Researcher: The target is a helix-turn-helix protein from Hyphomicrobiales.

Target sequence: MKLTQWRLTQIKTLTECAALFGLASARTYQRYETGETRADADLVEVIARRTDGQVTATDMHDTRLDWLKVNRPEKFPEAAE

Starting nanobody, numbered sequentially along the chain: EVQLQASGGGLVQAGGSLRLSCAASGSISGEKLWAWYRQSPGKERELVAKSYKEKTEYADSVKGRFTISNDAAKNTVDLQMNSLKPEDTAVYYCNAEILYLVRGVLTVDDVWGQGTQVTVSS

The two are predicted to dock like this:
């Protein structure tokens, strides 16, 4: 499942998740959760372990990809047009 | 922009009660994760209570004494604090995470109120 959904099923605040995943602040955590910042492999592994595999590498990738498609559409030329 | 305004703090004797209230400005229809935090001098800010939908959770130090409640129609969250102790003395902060969809993507606004002082005397 996506990280935001997981966090809400656990009733965790952004601040609590920042601490849980070893991040400096709620704002830093939130940038990863929204996909604004790409989570590198080490953070993806921590997230996967501390969510008991419910938030996967694919979930983190798809979140980042969705953010880019909305906010950086020039990176995705519409080859299907 | 959504702003949170907290009220209800003050001075109370040990064993007394206070009710904190926090109101969100503006009309917001999304689901909200509400939280109350507190910070005592020389200590880190700690989570006191949180509420999402029908579910509530409390710090062990306040469980059974404090009750968080929300009113979706008024966009408010309250913290009823009973059986107050001197160690409950702190600045209390309300927090709301406001959930809404932007083009089908779940988005969260993280909003904080100004602190309100609670002082519990022996």
């Amino acid at each position: 499942m996506k990280l935001t959904q997981w966090r809400l099923t656990q009733i965790k605040t952004l601040t609590e998740c920042a601490a849980l995943f070893g991040l400096a602040s709620a704002r830093t955590y939130q940038r990863y959760e929204t996909g604004e910042t790409r989570a590198d492999a080490d953070l993806v592994e921590v997230i996967a372990r501390r969510t008991d595999g419910q938030v996967t590498a694919t979930d983190m990738h798809d979140t980042r990809l969705d953010w880019l498609k909305v906010n950086r559409p020039e990176k995705f030329p519409e080859a299907a047009e | 922009e959504v702003q949170l305004q907290a009220s209800g703090g003050g001075l109370v004797q040990a064993g007394g009660s206070l009710r904190l209230s926090c109101a969100a400005s503006g009309s917001i229809s999304g689901e909200k994760l509400w939280a109350w935090y507190r910070q005592s001098p020389g200590k880190e800010r700690e989570l006191v209570a949180k509420s999402y939908k029908e579910k509530t959770e409390y710090a062990d130090s306040v469980k059974g004494r404090f009750t968080i409640s929300n009113d979706a129609a008024k966009n408010t969250v309250d913290l009823q604090m009973n059986s107050l102790k001197p160690e409950d003395t702190a600045v209390y902060y309300c927090n709301a995470e406001i959930l809404y969809l932007v083009r089908g993507v779940l988005t969260v606004d993280d909003v904080w109120g100004q602190g309100t002082q609670v002082t519990v005397s022996s």

Modeller: All structures and changes in binding here are computed, and none has been confirmed by measurement.

Researcher: For the first step, is predicted binding diminished in the binder's p.Tyr52Leu/p.Glu97Leu variant?

Modeller: Yes, greatly. In the starting design, our baseline, CDR2's Tyr52 rests against target Leu8. CDR3's Glu97 forms a salt bridge with target Arg7, lies against Thr13 and Leu14, and hydrogen-bonds to the Leu14 backbone. Leucine cannot make those polar bonds, a plausible cause, though the variant has no reliable pose to inspect.

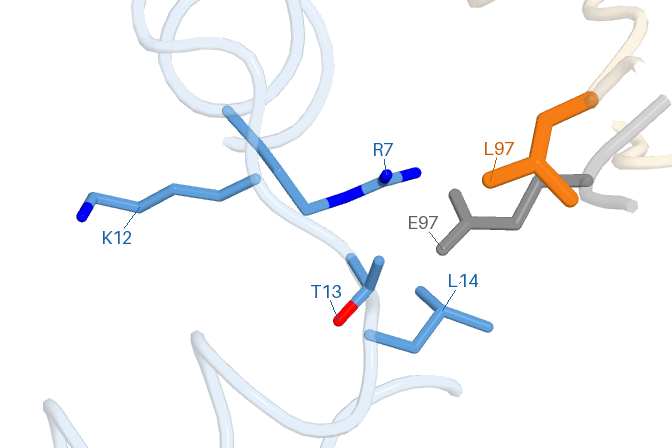
The p.Glu97Leu replacement by target Arg7, Thr13 and Leu14, with the old side chain gray, the new one orange and target residues blue. Dashes in these pictures mark polar contacts in a single prediction; the description keeps to bonds found in a majority of the models.

Researcher: Is p.Tyr52Asp/p.Arg103Tyr likely to make the binder stickier?

Modeller: No, it is predicted to be less sticky. Asp52 only grazes target Leu8 and Ile11, while CDR3's Tyr103 meets target Val70 as arginine did. Lost packing on Leu8 may matter, but either replacement could be responsible.

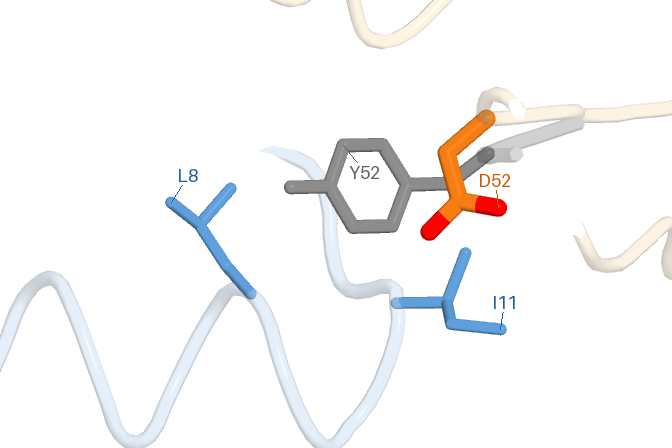
The p.Tyr52Asp replacement beside target Leu8 and Ile11.

Researcher: If we make p.Glu97Gln/p.Leu106Tyr, do we lose affinity?

Modeller: Yes, predicted affinity falls. Gln97 keeps the backbone bond, but a neutral hydrogen bond to target Arg7 replaces the salt bridge. In CDR3, Tyr106 retains leucine's contact with target Thr4 and adds a hydrogen bond to Gln5. That gain may not cover the lost charge pairing, and binder Tyr37 also loses its bond to target Thr13.

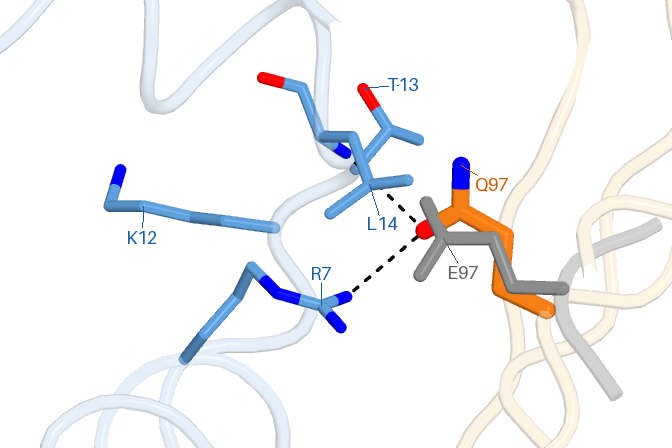
The p.Glu97Gln replacement near target Arg7, Thr13 and Leu14.

Researcher: Tell me what p.Leu33Tyr/p.Lys55Gly does to affinity.

Modeller: It lowers it, in the prediction. CDR1's Leu33 only skims the target, and tyrosine reaches target Leu8. But glycine removes the CDR2 side chain that lay against target Ile11, and binder Glu97 slips off target Thr13. These losses may outweigh the added contact.

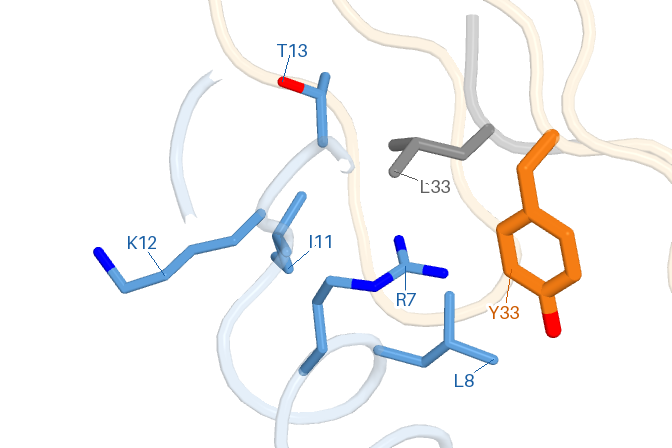
The p.Leu33Tyr replacement near target Leu8, Ile11 and Thr13.

Researcher: If you tried p.Glu97Gln/p.Asp110Ser, what would you anticipate for binding?

Modeller: A large predicted decline. Gln97 again gives up the salt bridge to target Arg7, and now the Leu14 backbone bond too. CDR3's Asp110 lay against target Leu14, whereas serine makes no lasting contact. Both replacements seem to loosen the same patch.

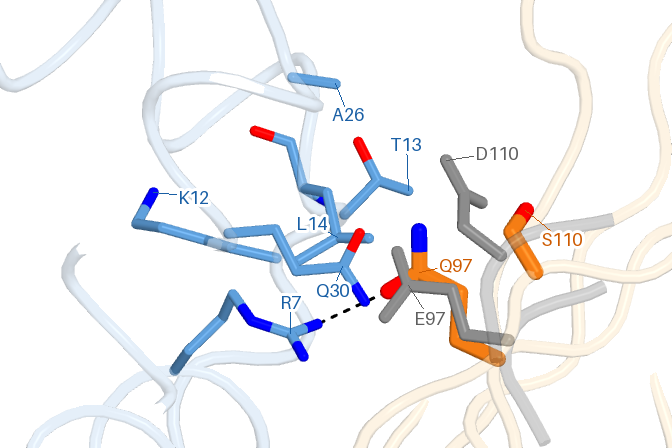
The p.Glu97Gln/p.Asp110Ser replacements near target Arg7, Leu14 and Gln30.

Researcher: Is p.Leu33Glu/p.Tyr52His predicted to strengthen or weaken binding?

Modeller: To weaken it greatly, with no dependable pose. Binder Leu33 and Tyr52 both sit near target Leu8. A charge and a more polar ring may suit that greasy neighbour poorly, but I cannot separate their effects.

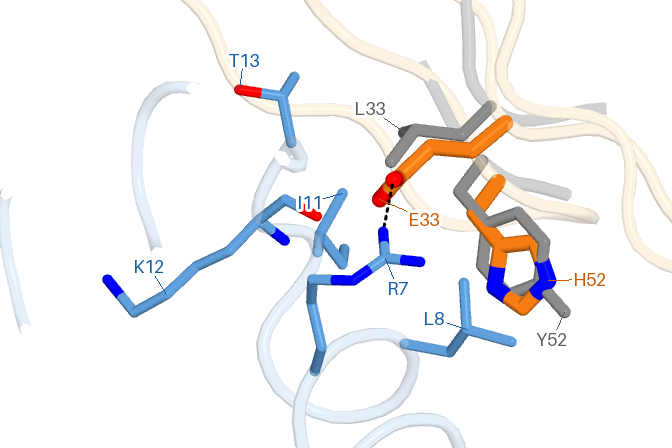
The p.Leu33Glu/p.Tyr52His replacements near target Arg7, Leu8 and Ile11.

Researcher: Is predicted binding diminished in the p.Lys32Ile/p.Val105Ala variant?

Modeller: No, it is enhanced, and this becomes the baseline. CDR1 position 32 has no stable contact either way. In CDR3, Ala105 settles against target Val70, which valine did not, and binder Val108 gains target Leu14 and Thr34. A smaller side chain may let the loop sit closer, though neither replacement is tested alone.

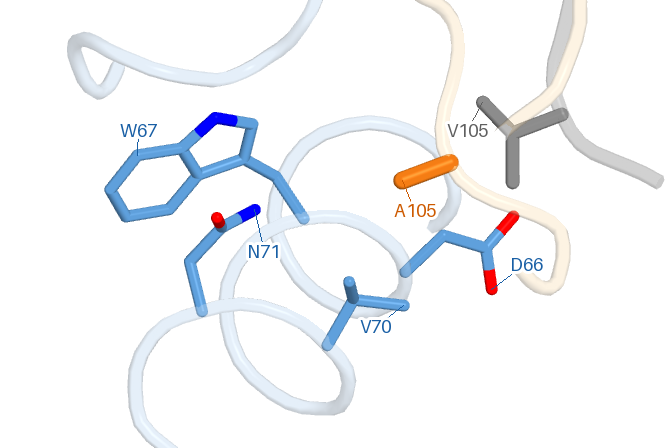
The p.Val105Ala replacement near target Trp67 and Val70.

Researcher: Is p.Val108Ile likely to make the binder stickier?

Modeller: Yes, it is predicted to be stickier, and we carry it forward. Ile108 keeps valine's packing on target Leu14, Gln30 and Thr34 and its backbone hydrogen bond to Gln30, while also reaching Glu33. The extra carbon probably fills this space better while preserving the branched shape.

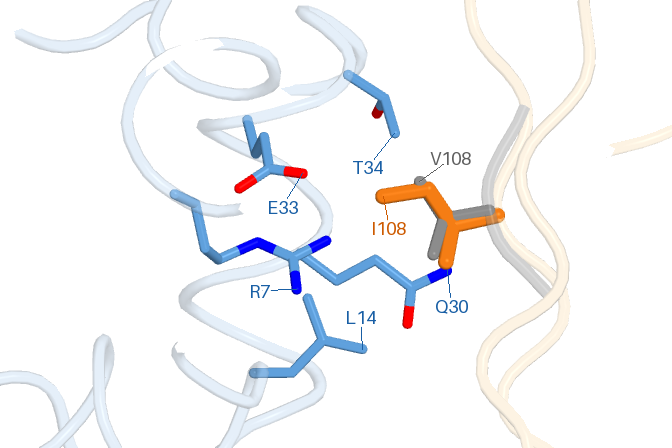
The p.Val108Ile replacement among target Leu14, Gln30, Glu33 and Thr34.

Researcher: If we make p.Tyr52Ser/p.Lys55Glu, do we lose affinity?

Modeller: Yes, the computed affinity falls. Ser52 leaves target Leu8 and only brushes Ile11. Glu55 lies against target Ile11 as lysine did, but with the opposite charge. Either the lost ring or the charge reversal could contribute.

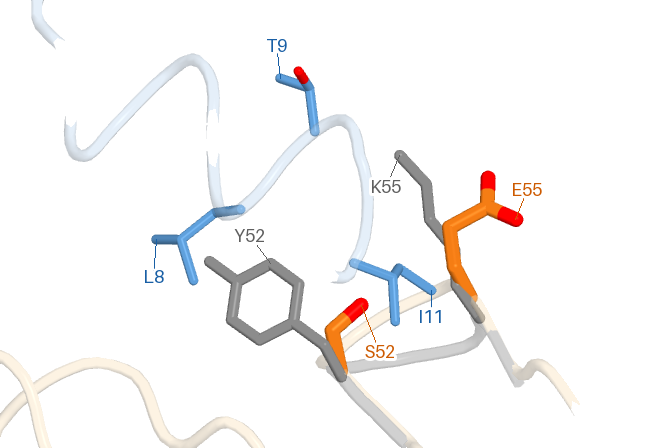
The p.Tyr52Ser/p.Lys55Glu replacements beside target Leu8, Thr9 and Ile11.

Researcher: Tell me what p.Lys53Arg does to affinity.

Modeller: It leaves predicted affinity about unchanged, so the baseline stays. Neither side chain at this CDR2 position holds a contact with the target, and the positive charge is preserved.

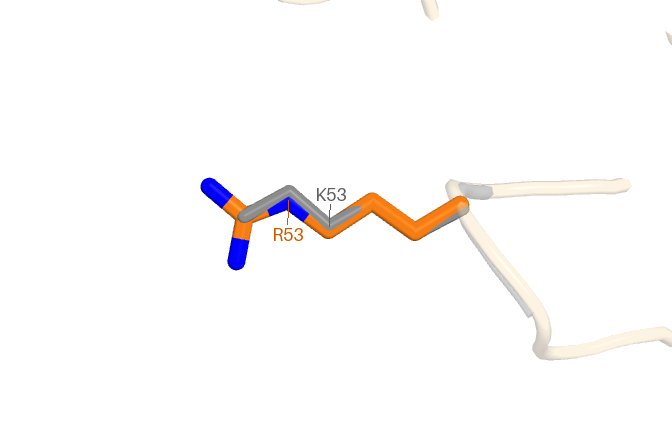
The p.Lys53Arg replacement, with no target residue close enough to draw.

Researcher: What would you anticipate from p.Tyr52Asn/p.Leu106Ile?

Modeller: Essentially no change in predicted binding, and we keep the baseline. Asn52 trades target Leu8 for Ile11, which binder Leu33 and Glu57 now touch too. Ile106 covers target Thr4 and Thr34 as leucine did. The ring at 52 therefore seems dispensable, at least in this pairing.

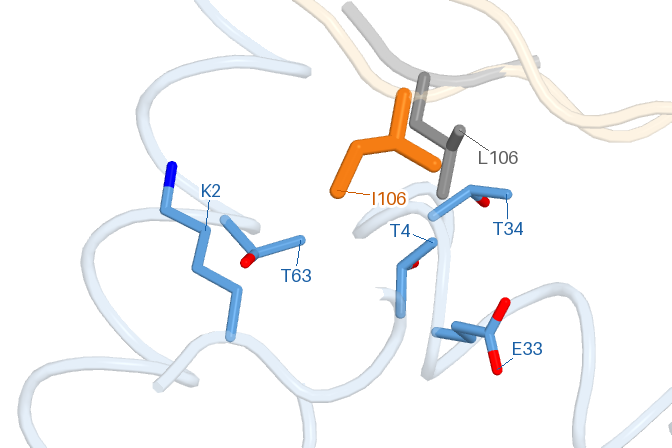
The p.Leu106Ile replacement near target Thr4, Glu33 and Thr34.

Researcher: Is p.Lys50His/p.Ile108Leu predicted to strengthen or weaken binding?

Modeller: To weaken it sharply, leaving no trustworthy pose. CDR2's Lys50 forms a salt bridge with target Glu16 and hydrogen-bonds to the Ile11 backbone. Histidine, shorter and mostly neutral, would struggle to do both. Leucine also moves the branch point at 108, where isoleucine meets target Leu14 and Gln30, so the cause may be shared.

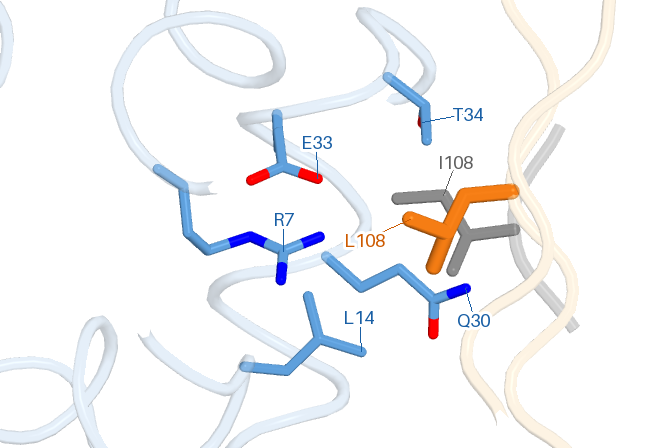
The p.Ile108Leu replacement near target Leu14, Gln30, Glu33 and Thr34.

Researcher: Is predicted binding diminished in the p.Tyr52Glu/p.Arg103Gly variant?

Modeller: No, it is about the same, and the baseline stands. Glu52 makes only glancing contact with target Leu8, as does Gly103 with target Val70. Both original contacts seem peripheral, which cautions against blaming position 52 for the earlier declines.

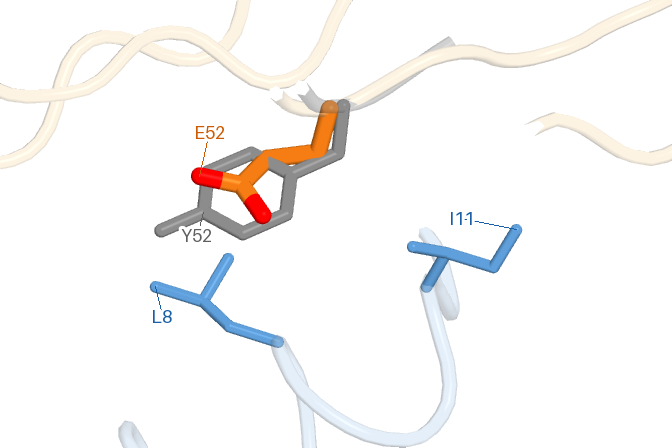
The p.Tyr52Glu replacement beside target Leu8 and Ile11.

Researcher: Is p.Tyr52Trp likely to make the binder stickier?

Modeller: No, predicted binding is largely unchanged, so tyrosine stays. Tryptophan rests on target Leu8 just as tyrosine does. Binder Glu31 gains contact with that leucine while binder Leu99 loses it, so the larger ring seems only to rearrange the packing.

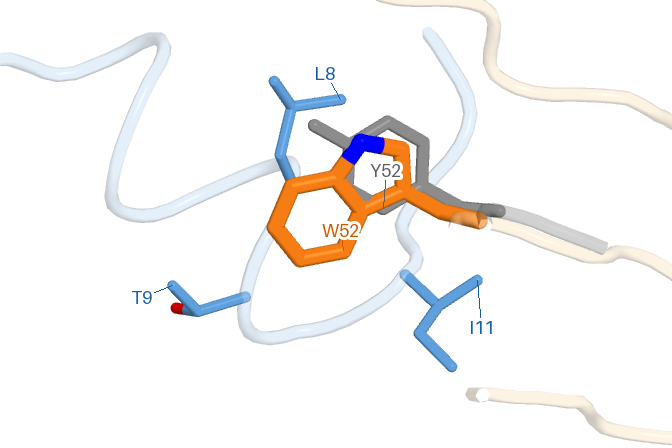
The p.Tyr52Trp replacement beside target Leu8, Thr9 and Ile11.

Researcher: If we make p.Leu33Phe/p.Ile108Thr, do we lose affinity?

Modeller: Yes, affinity is predicted to fall. Phe33 extends leucine's contact with target Thr13 to Leu8, Ile11 and Lys12. Thr108 keeps the backbone bond to target Gln30 but loses isoleucine's packing, and binder Glu97 loses its bond to the target's Leu14 backbone. A smaller, polar residue at 108 probably costs more than the ring supplies.

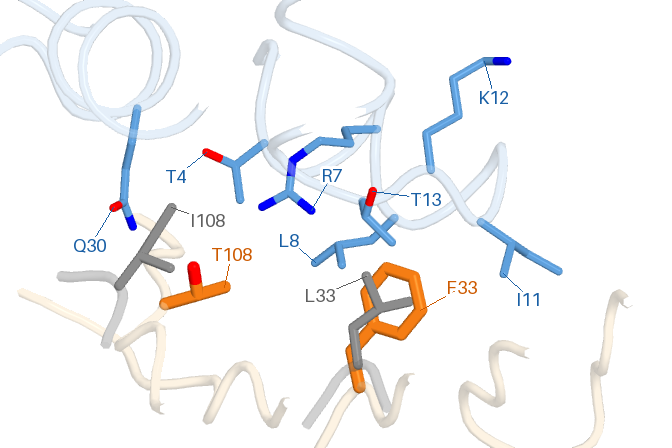
The p.Leu33Phe/p.Ile108Thr replacements near target Leu8, Ile11, Thr13 and Gln30.

Researcher: Tell me what p.Glu97Asp/p.Leu106Thr does to affinity.

Modeller: It lowers the modelled affinity. Asp97 keeps the salt bridge to target Arg7 but loses Thr13 and the Leu14 backbone bond. Thr106 holds target Thr4 but lets go of Thr34. Reach may matter at 97 as well as charge, though position 106 could contribute.

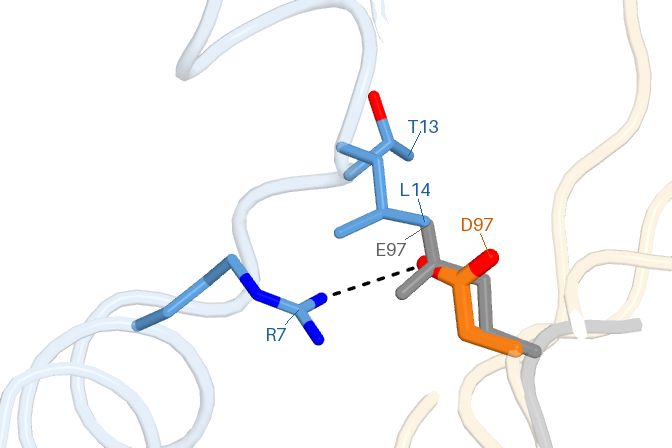
The p.Glu97Asp replacement near target Arg7, Thr13 and Leu14.

Researcher: What would you anticipate from p.Ile108Tyr/p.Asp110Asn?

Modeller: A steep decline in predicted binding. Tyr108 still touches target Leu14 and Gln30, but loses Glu33, Thr34 and the backbone hydrogen bond, suggesting the ring is too bulky. Asn110 also drops aspartate's contact with target Leu14.

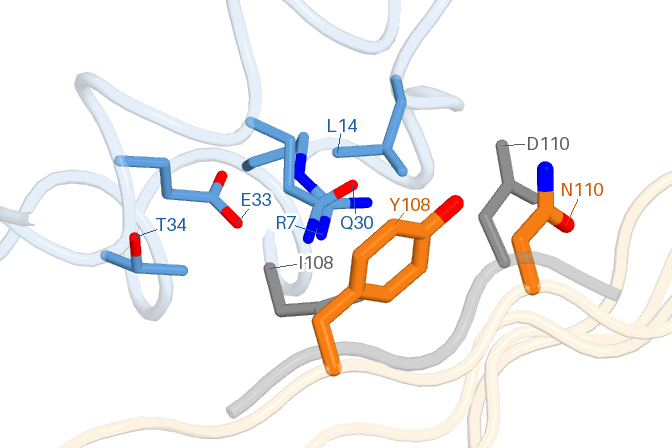
The p.Ile108Tyr/p.Asp110Asn replacements near target Leu14, Gln30, Glu33 and Thr34.

Researcher: Is p.Ser51Ile/p.Leu99Val predicted to strengthen or weaken binding?

Modeller: To strengthen it, and this becomes the baseline. In CDR2, Ile51 just brushes target Ile11, where serine had no lasting contact. In CDR3, Val99 lies against target Thr4, whereas leucine touched Leu8, which binder Glu31 now meets. These modest shifts do not clearly explain the gain or assign it to either replacement.

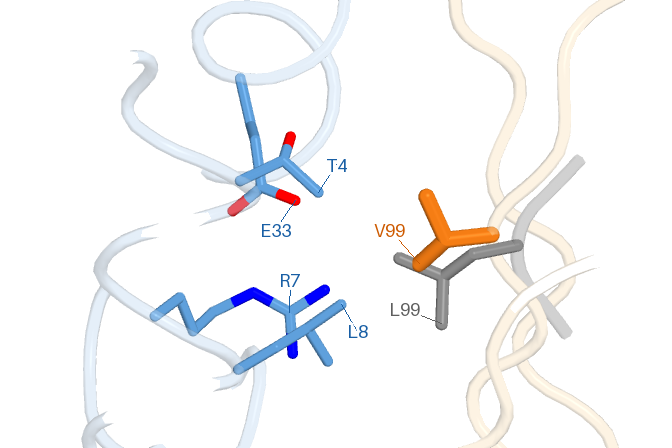
The p.Leu99Val replacement near target Thr4, Arg7 and Leu8.

Researcher: Is predicted binding diminished in the p.Ile51Glu/p.Ala105Val variant?

Modeller: Yes, diminished. Glu51 grazes target Ile11 as isoleucine did, while Val105 adds target Trp67 to alanine's contact with Val70. The contacts do not account for the decline. The added charge at 51 or the restored bulk at 105 might be unfavorable.

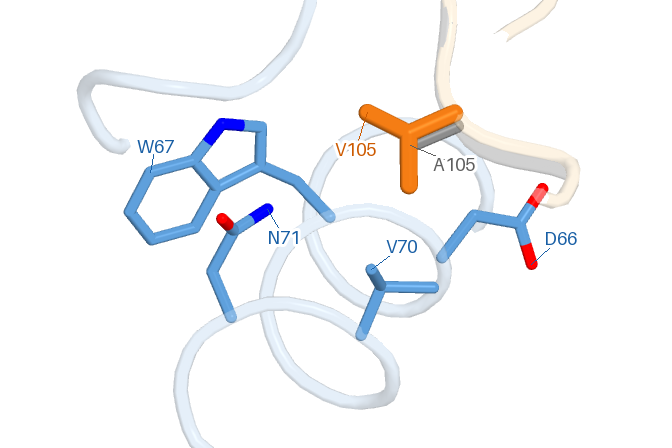
The p.Ala105Val replacement near target Trp67 and Val70.

Researcher: Which design comes out best overall?

Modeller: The one carrying p.Lys32Ile/p.Ser51Ile/p.Leu99Val/p.Val105Ala/p.Val108Ile. It is predicted to bind far better than the starting design, with a confidently modelled interface.

Final sequence: EVQLQASGGGLVQAGGSLRLSCAASGSISGEILWAWYRQSPGKERELVAKIYKEKTEYADSVKGRFTISNDAAKNTVDLQMNSLKPEDTAVYYCNAEIVYLVRGALTIDDVWGQGTQVTVSS

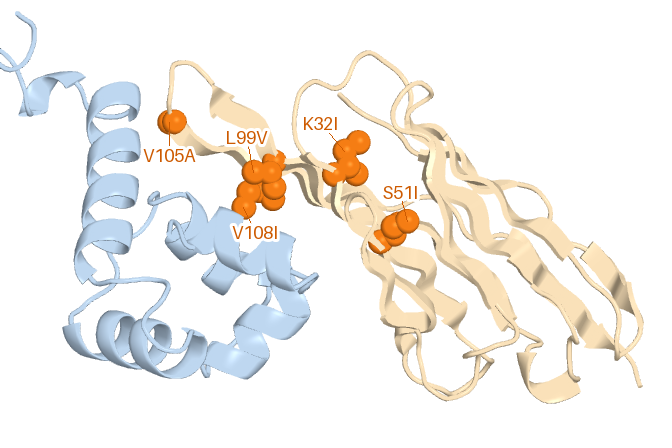
The whole final complex, with the target pale blue, the binder pale orange and side chains that differ from the start as orange spheres.

Researcher: What does this target want from a binder?

Modeller: The predictions favor keeping the charged anchors: binder Glu97, long enough to reach target Arg7 and the Leu14 backbone, and binder Lys50, bridging target Glu16 and the Ile11 backbone. They favor isoleucine at 108, against target Leu14, Gln30, Glu33 and Thr34, the only gain isolated to a single replacement. Binder Asp110 beside target Leu14 and Lys55 beside target Ile11 also seem worth keeping.

Around that core, they favor aliphatic binder side chains: alanine at 105 by target Val70, valine at 99 and leucine or isoleucine at 106 by target Thr4, and isoleucine at 51. Binder positions 52, 53 and 103 tolerate some variation.

They disfavor neutralizing or shortening binder Glu97, replacing Lys50 with histidine, putting polar or aromatic residues at 108, and introducing rings or negative charge at 33. Those warnings all come from paired replacements, so each is an inference about its position.